Substitutions in a minibinder against a HicB family protein

The target is a HicB family protein from Sutterellaceae.

Target sequence: MTEIYQYPVKATPNGEGGFIGSFRDVPEALTEAESIEELKEMALDALVTSIDFYEEDGREFPAPSAPQPGELMIELPPEAVRRIKALEAR

Starting binder: MEELTKSVKLNEDLSLSMRKSRTIKRGRPILIIRAVRDGTPAVIIIPRRHPDVDVQVSVIVIILSHYGFEIDESELEEIREKIRKVIEEVLQ

The predicted pose of the binder on its target:
């Protein structure tokens, strides 16, 4: 069974008719989208992009937390999970 | 082949760097933005693309404020113009 990495994302109104997406586990990663469905796409991109910066810095990527009410779950694809595990082994 | 990163100092202690993604969404690359203020952790901003650059700048400023990078009202127009120029450089 492949290990599943899912990160909660919180949607906050941005004041311009859209939403800011933020991650409790990766607080330095922020995104923005027009709708909740788009937020799922943008949040995945933001999360995967943040792995790039952890790789550059040589830091272990944060572990996911269980969701709080109202949060969306973003599932990382297997290749992103492999990148996270490679960081842990360094 | 790496995408070029463009950088600007927004004021004395806040700086921003930006590149476009290699991945295309809805026919456009997305912007990958990193901002840092002295003494605080860097923030990574991946907003959706807005066709109107002024809206794109406003969204970036809103996200910076949301993260806690307070921008003084007296500096706001200068900072907005600096962000606009970086976006134009990255997308050129």
């Amino acid at each position: 069974m492949t290990e599943i990495y899912q990160y909660p994302v919180k949607a906050t109104p941005n004041g311009e008719g859209g939403f800011i997406g933020s991650f409790r586990d990766v607080p330095e990663a922020l995104t923005e989208a027009e709708s909740i469905e788009e937020l799922k796409e943008m949040a995945l991109d933001a999360l995967v992009t943040s792995i790039d910066f952890y790789e550059e810095d040589g830091r272990e990527f944060p572990a996911p937390s269980a969701p709080q009410p109202g949060e969306l779950m973003i599932e990382l694809p297997p290749e992103a999970v492999r990148r996270i595990k490679a960081l842990e082994a360094r | 082949m790496e995408e070029l990163t463009k950088s600007v100092k927004l004021n004395e202690d806040l700086s921003l760097s930006m590149r476009k993604s290699r991945t295309i969404k809805r026919g456009r690359p997305i912007l990958i933005i990193r901002a840092v203020r002295d003494g605080t952790p860097a923030v990574i901003i991946i907003p959706r693309r807005h066709p109107d650059v002024d809206v794109q700048v406003s969204v970036i400023v809103i996200i910076l404020s949301h993260y806690g990078f307070e921008i003084d009202e007296s500096e706001l127009e200068e900072i907005r113009e600096k962000i606009r120029k970086v976006i134009e450089e990255v997308l050129q």

All structures and binding effects described here come from computation, not measurement.

1. R34M/I44M/I46V alters three strand residues. Binder Arg34 contacts target Phe53, Ile44 contacts target Ser50 and Phe53, and Ile46 contacts target Ala46 and Thr49. Introducing these substitutions lowers predicted affinity. Met44 reaches more of the target, but Val46 loses target Thr49 and binder Ile30 leaves target Asp45, losses that may outweigh the gain. The starting design remains the parent.

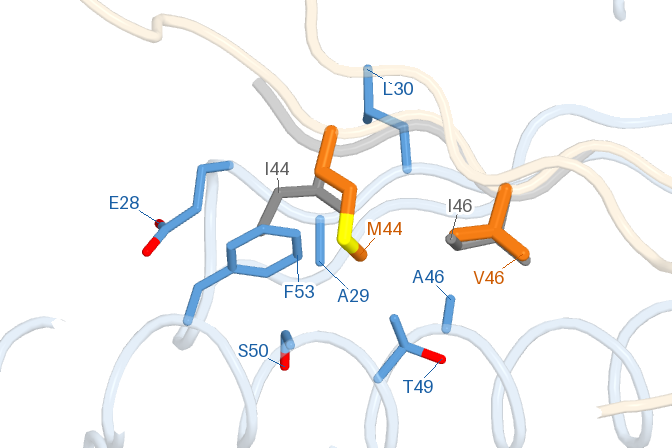
I44M and I46V near target Ala46, Thr49 and Phe53, with old side chains gray, new ones orange and target residues blue. The close-ups each come from a single predicted structure, whose polar contacts are dashed; a bond that most other predictions lack is treated as absent in the text.

2. In I30W/I45Q/R48N/H66F, the replaced Ile30 touches target Asp45, Ile45 grazes target Leu30, Arg48 engages target Glu32 through Glu34, and His66 rests on target Thr12 and Ile20. Modelled binding worsens. Gln45 gains backbone hydrogen bonds to target Leu30 and Thr31, but Asn48 makes no lasting contact. Losing the arginine's salt bridge to target Glu34 may contribute.

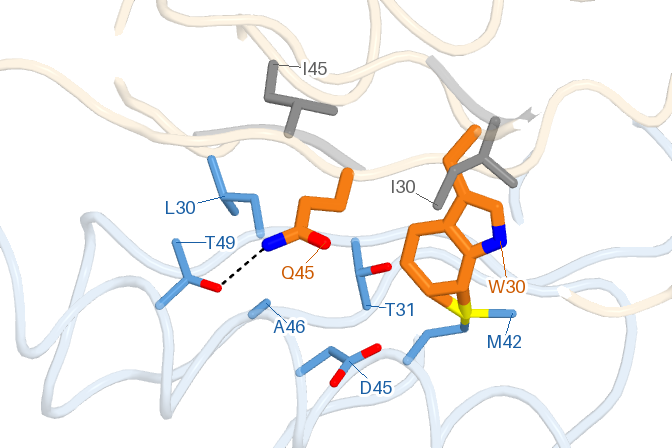
I45Q and I30W with target Leu30, Thr31, Met42 and Asp45.

3. I45V/P47A/I62L changes Ile45 and Pro47, which only skim the target, and helix residue Ile62, which contacts target Glu16. On this prediction, binding would be much stronger, and the mutant becomes the parent. Val45 hydrogen-bonds through its backbone to target Leu30 and Thr31 and lies against target Asp45, Ala46 and Thr49. Ala47 meets target Met42, and Leu62 meets target Asn14 and Ile20. The binder strand seems to fit better between the target's strand and helix, though no single substitution can be credited.

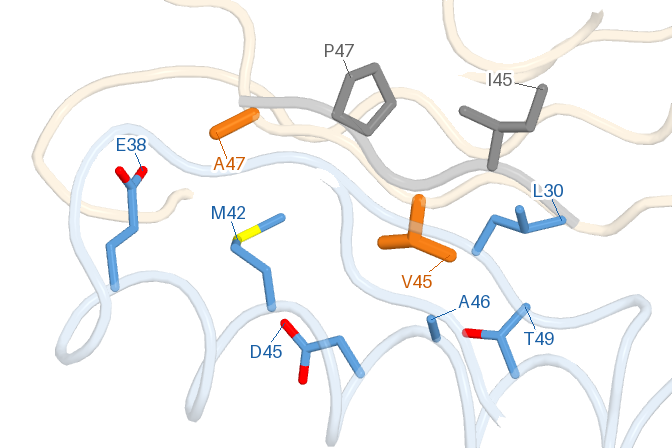
I45V and P47A with target Leu30, Met42, Ala46 and Thr49.

4. R28E/V45K replaces Arg28, which has no stable contact, and Val45, which sits against target Ala46 and Thr49. The pair is likely to be highly detrimental to binding. Lys45 hardly reaches the target, the binder shifts, and binder Val43 loses its backbone pairing. A long, charged side chain probably cannot occupy the valine's compact site.

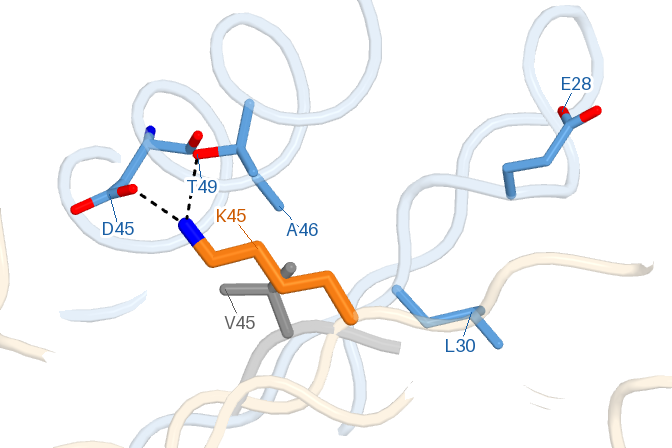
V45K with target Leu30, Asp45, Ala46 and Thr49.

5. V43A/H50T affects Val43, which pairs with the backbone of target Glu28 and Leu30 and touches target Phe53, and His50, which grazes target Glu34. These substitutions sharply lower computed affinity. Ala43 retains only marginal contact and Thr50 has no steady partner. Alanine may be too small to seat this end of the strand.

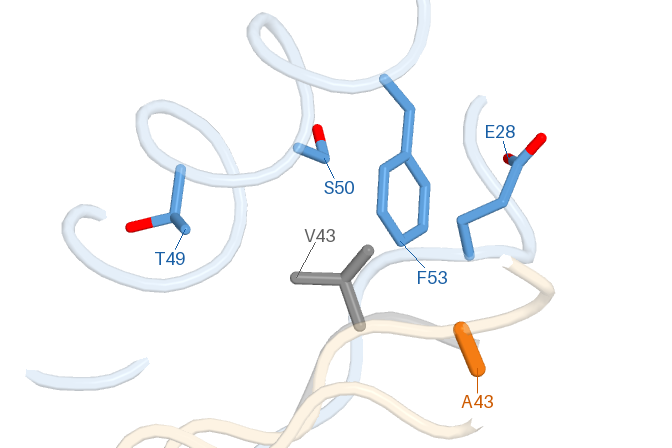
V43A with target Glu28, Thr49, Ser50 and Phe53.

6. K25R/A47L/L62F replaces Lys25, salt-bridged to target Asp45, Ala47, on target Met42, and Leu62, on target Asn14 and Ile20. Predicted binding worsens greatly. Arg25 keeps the bridge, but Leu47 moves to target Glu32 and Phe62 retains only target Ile20. Backbone pairing passes from binder Val43 to Ile44, suggesting that added bulk displaces the strand.

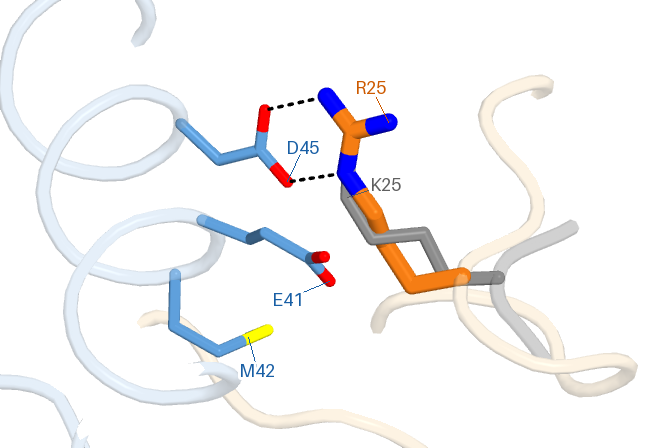
K25R with target Glu41, Met42 and Asp45.

7. R19F/R26K/V45T changes Arg19, at the fringe of target Asp52 and Phe53, Arg26, salt-bridged to target Glu41, and Val45, against target Ala46 and Thr49. By this computation, binding would be much weaker. Lys26 loses the bridge, and Thr45 loses the valine's packing and backbone bonds. Threonine resembles valine in shape, so its polarity may be at fault, although the effect is not isolated.

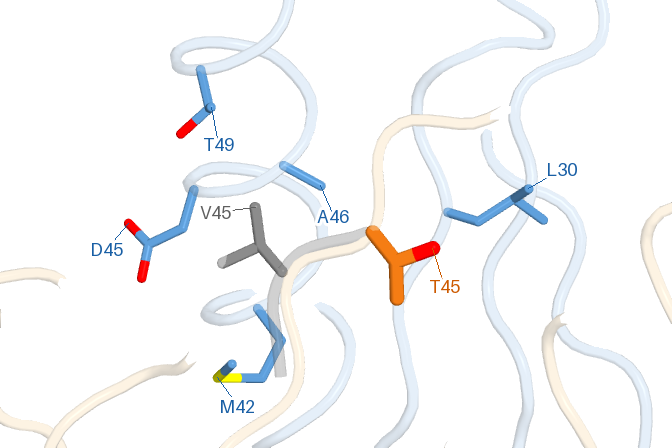
V45T with target Leu30, Asp45, Ala46 and Thr49.

8. R19V/R26F/L62M replaces the same two arginines, along with Leu62, which lies on target Asn14 and Ile20. The mutant is expected to be strongly detrimental to binding. Met62 keeps both contacts, whereas Phe26 cannot form a salt bridge with target Glu41, and binder Lys25 loses its own with target Asp45. Weaker attraction to this acidic helix may contribute, as may lost backbone pairing at binder Val43.

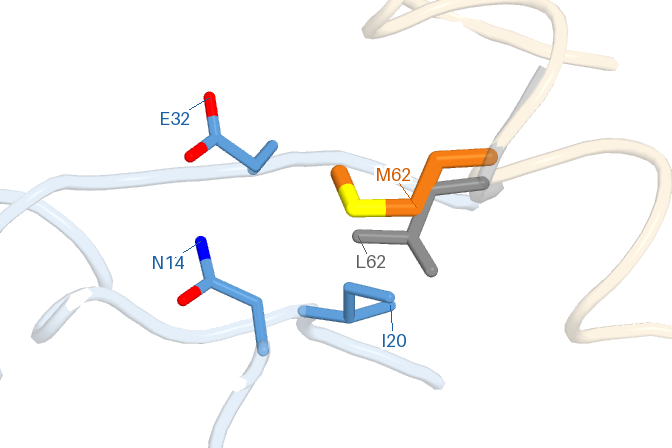
L62M with target Asn14, Ile20 and Glu32.

9. In K25R/R26W/A42P/R49Q, the original Lys25 and Arg26 form salt bridges with target Asp45 and Glu41, Ala42 skims target Glu28 and Leu30, and Arg49 bridges target Glu32 and Glu34. Introducing the set greatly lowers predicted affinity. Arg25 keeps its bridge and Trp26 covers target Glu38, Glu41 and Met42, but Gln49 disengages. The new packing probably fails to offset the lost charge pairs and the lost backbone bonds of binder Val43.

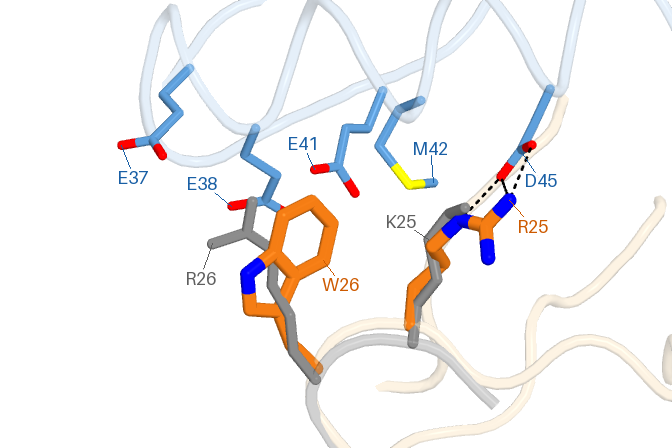
R26W and K25R with target Glu38, Glu41, Met42 and Asp45.

10. R26V/V43M/I44R changes Arg26, the partner of target Glu41, Val43, paired with the target strand, and Ile44, which grazes target Leu30. Modelled binding worsens severely. The binder moves and Met43 has no stable contact. Arg44 forms salt bridges with target Glu28 and Asp57 but lies near the like-charged target Arg59. These bridges appear to be a poor exchange for a seated strand.

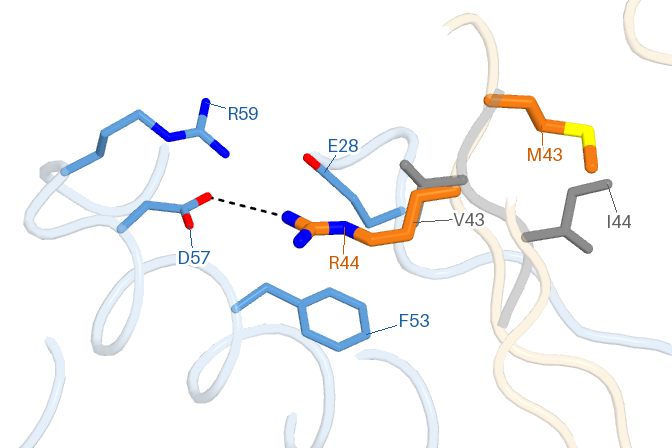
I44R and V43M with target Glu28, Phe53, Asp57 and Arg59.

11. R26S/R34K/V43I/H66L revisits Arg26 and Val43 and also replaces Arg34, on target Phe53 and Asp57, and His66, on target Thr12 and Ile20. On this prediction, binding would be about the same, and the parent is retained. Ser26 hydrogen-bonds to target Glu41, Lys34 keeps only target Phe53, Ile43 rests on target Glu28 and Leu30, and Leu66 makes little contact. In the shifted pose, new contacts from binder Thr23 to target Glu41 and Asp45 may balance the losses.

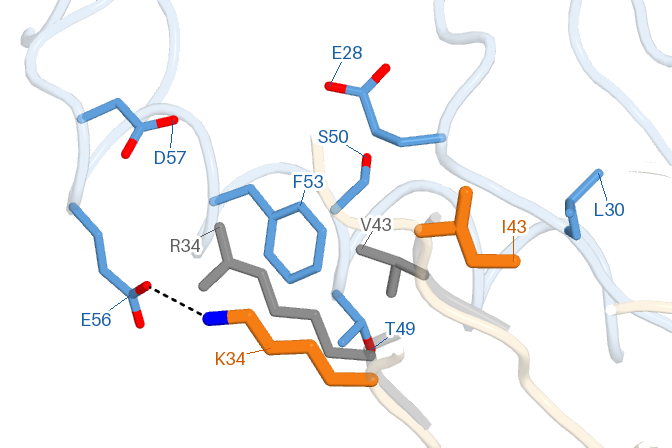
V43I and R34K with target Glu28, Leu30, Phe53 and Asp57.

12. T23S/V43I/V55K/V59I alters Thr23 and Val55, both without steady contacts, Val43, paired with the target strand, and Val59, on target Glu32. The set is likely to be beneficial for binding and is carried forward. Lys55 gains a salt bridge to target Glu34, Ile43 lies on target Glu28 and Leu30, and Ile59 stays on target Glu32. The binder repositions, bringing its Ile24 onto target Leu44 and Asp45. The added charge pair and loop packing plausibly help, but their contributions cannot be separated.

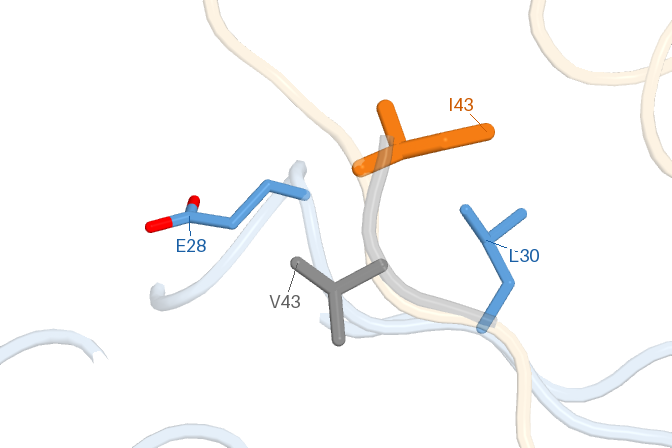
V43I with target Glu28 and Leu30.

13. M1S/A47P changes Met1, which has no lasting contact, and Ala47, which now only brushes target Glu32. Introducing the pair raises predicted affinity, and this mutant becomes the parent. The restored Pro47 lies against target Glu38 and Met42, and binder Ile43 gains backbone pairing with target Glu28 and Leu30. Since Ser1 stays off the interface, proline is the likelier cause, perhaps by stiffening the strand's end.

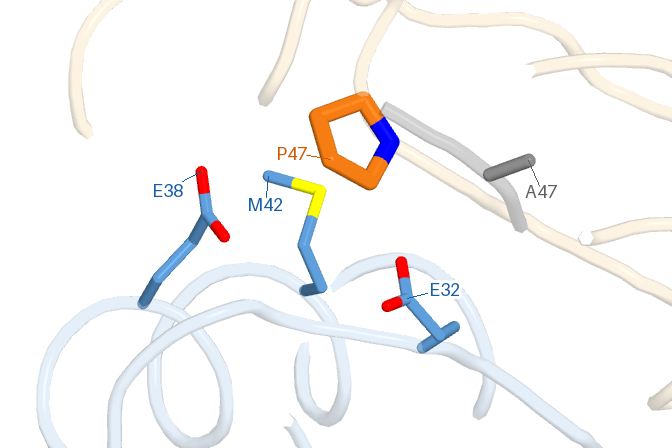
A47P with target Glu32, Glu38 and Met42.

14. P41I/K55Y replaces Pro41, on target Phe53, and Lys55, salt-bridged to target Glu34. Computed binding holds roughly level, and the parent is kept. Ile41 leaves target Phe53, while Tyr55 hydrogen-bonds to target Glu34. This suggests that the proline contact is dispensable and that a neutral donor can serve this glutamate.

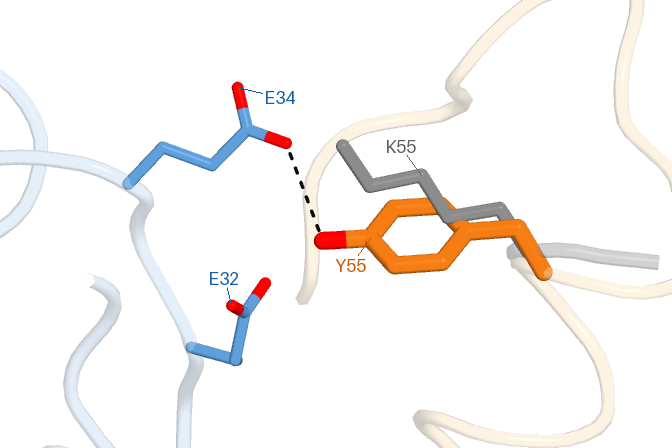
K55Y with target Glu32 and Glu34.

15. R22E/S23A/L62V alters Arg22, which grazes target Asp45, Ser23, hydrogen-bonded to target Glu41, and Leu62, on target Asn14 and Ile20. In the model, binding would be little different, so the parent stands. Ala23 loses the hydrogen bond and Val62 scarcely reaches its neighbors. New packing by binder Ile32 on target Phe53 and binder Ile63 on target Ile20 may compensate.

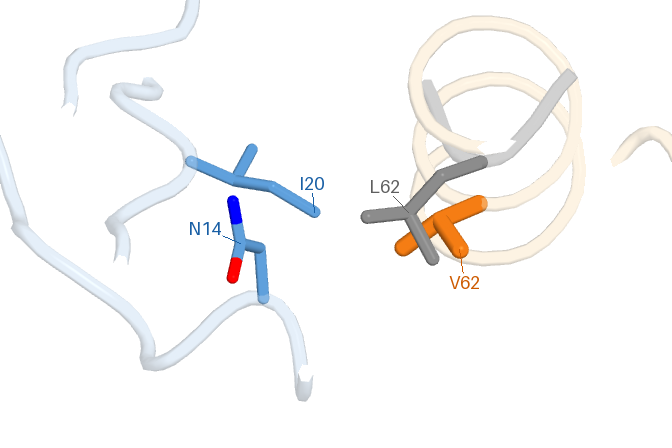
L62V with target Asn14 and Ile20.

16. R22Y/I32Y/I43K/P47Y replaces the peripheral Arg22 and Ile32, the backbone-paired Ile43, against target Thr49, Ser50 and Phe53, and Pro47, on target Glu38 and Met42. The mutant is likely to be very detrimental to binding. Lys43 gives up backbone pairing for a salt bridge with target Glu56, Tyr47 extends along the target helix, and the binder shifts. Both long side chains probably unseat the strand despite their new contacts.

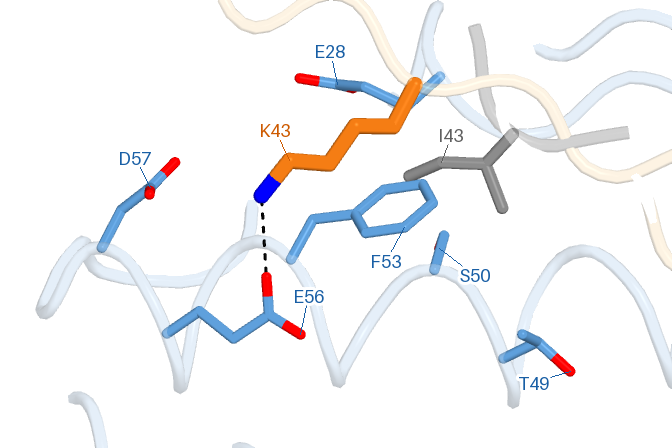
I43K with target Glu28, Ser50, Phe53 and Glu56.

17. K25N/I46K/P47Y changes Lys25, now just brushing target Glu41, Ile46, on target Thr31 and Glu32, and Pro47, on target Glu38 and Met42. These substitutions greatly lower expected affinity. Tyr47 keeps the proline's contacts and hydrogen-bonds to target Glu41, but Lys46 barely engages and binder Ile44 leaves target Leu30. Lost nonpolar packing along the strand is a plausible cause.

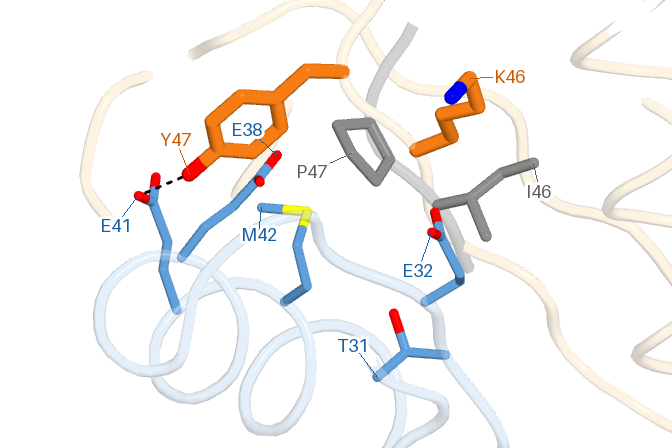
P47Y and I46K with target Thr31, Glu32, Glu41 and Met42.

The best design overall is mutant 13, which is predicted to bind far better than the start. It accumulates M1S/T23S/V43I/I45V/V55K/V59I/I62L from mutants 3, 12 and 13, with position 47 returned to proline.

Final binder: SEELTKSVKLNEDLSLSMRKSRSIKRGRPILIIRAVRDGTPAIIVIPRRHPDVDKQVSIIVLILSHYGFEIDESELEEIREKIRKVIEEVLQ

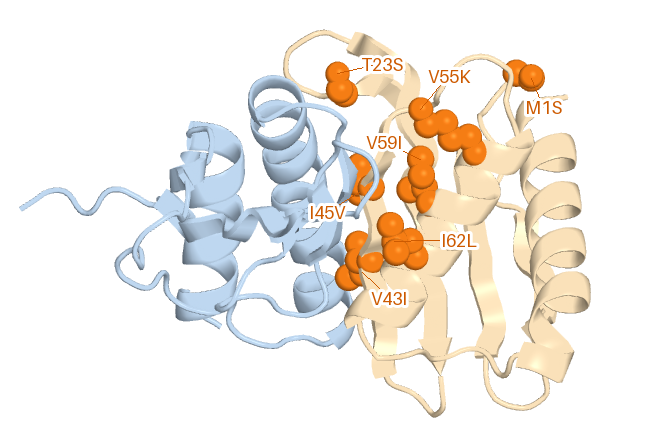
The final complex, with the target pale blue, the binder pale orange and side chains that differ from the start as orange spheres.

The predictions favor a binder strand whose backbone bonds to target Glu28, Leu30 and Thr31 while compact nonpolar side chains meet the adjacent target helix. On the binder, this means isoleucine or valine at 43, valine at 45, and proline or alanine at 47, with proline preferred in the final context and isoleucines retained at 44 and 46. Around this core, the models favor basic or hydrogen-bonding residues facing the target's acids: binder Arg49 toward target Glu32, Glu34 and Glu38, lysine or tyrosine at 55 toward target Glu34, and arginine or serine at 26 toward target Glu41. Binder Ile24 adds packing on the target helix, while binder Leu62, Ile63, His66 and Tyr67 cover the target sheet around Ile20 and Leu30.

The predictions disfavor polar or charged residues at binder positions 43 to 46, alanine or methionine at 43, bulky residues at 47, and nonpolar or aromatic residues at 26. Each was tested alongside other substitutions, so these preferences remain inferences.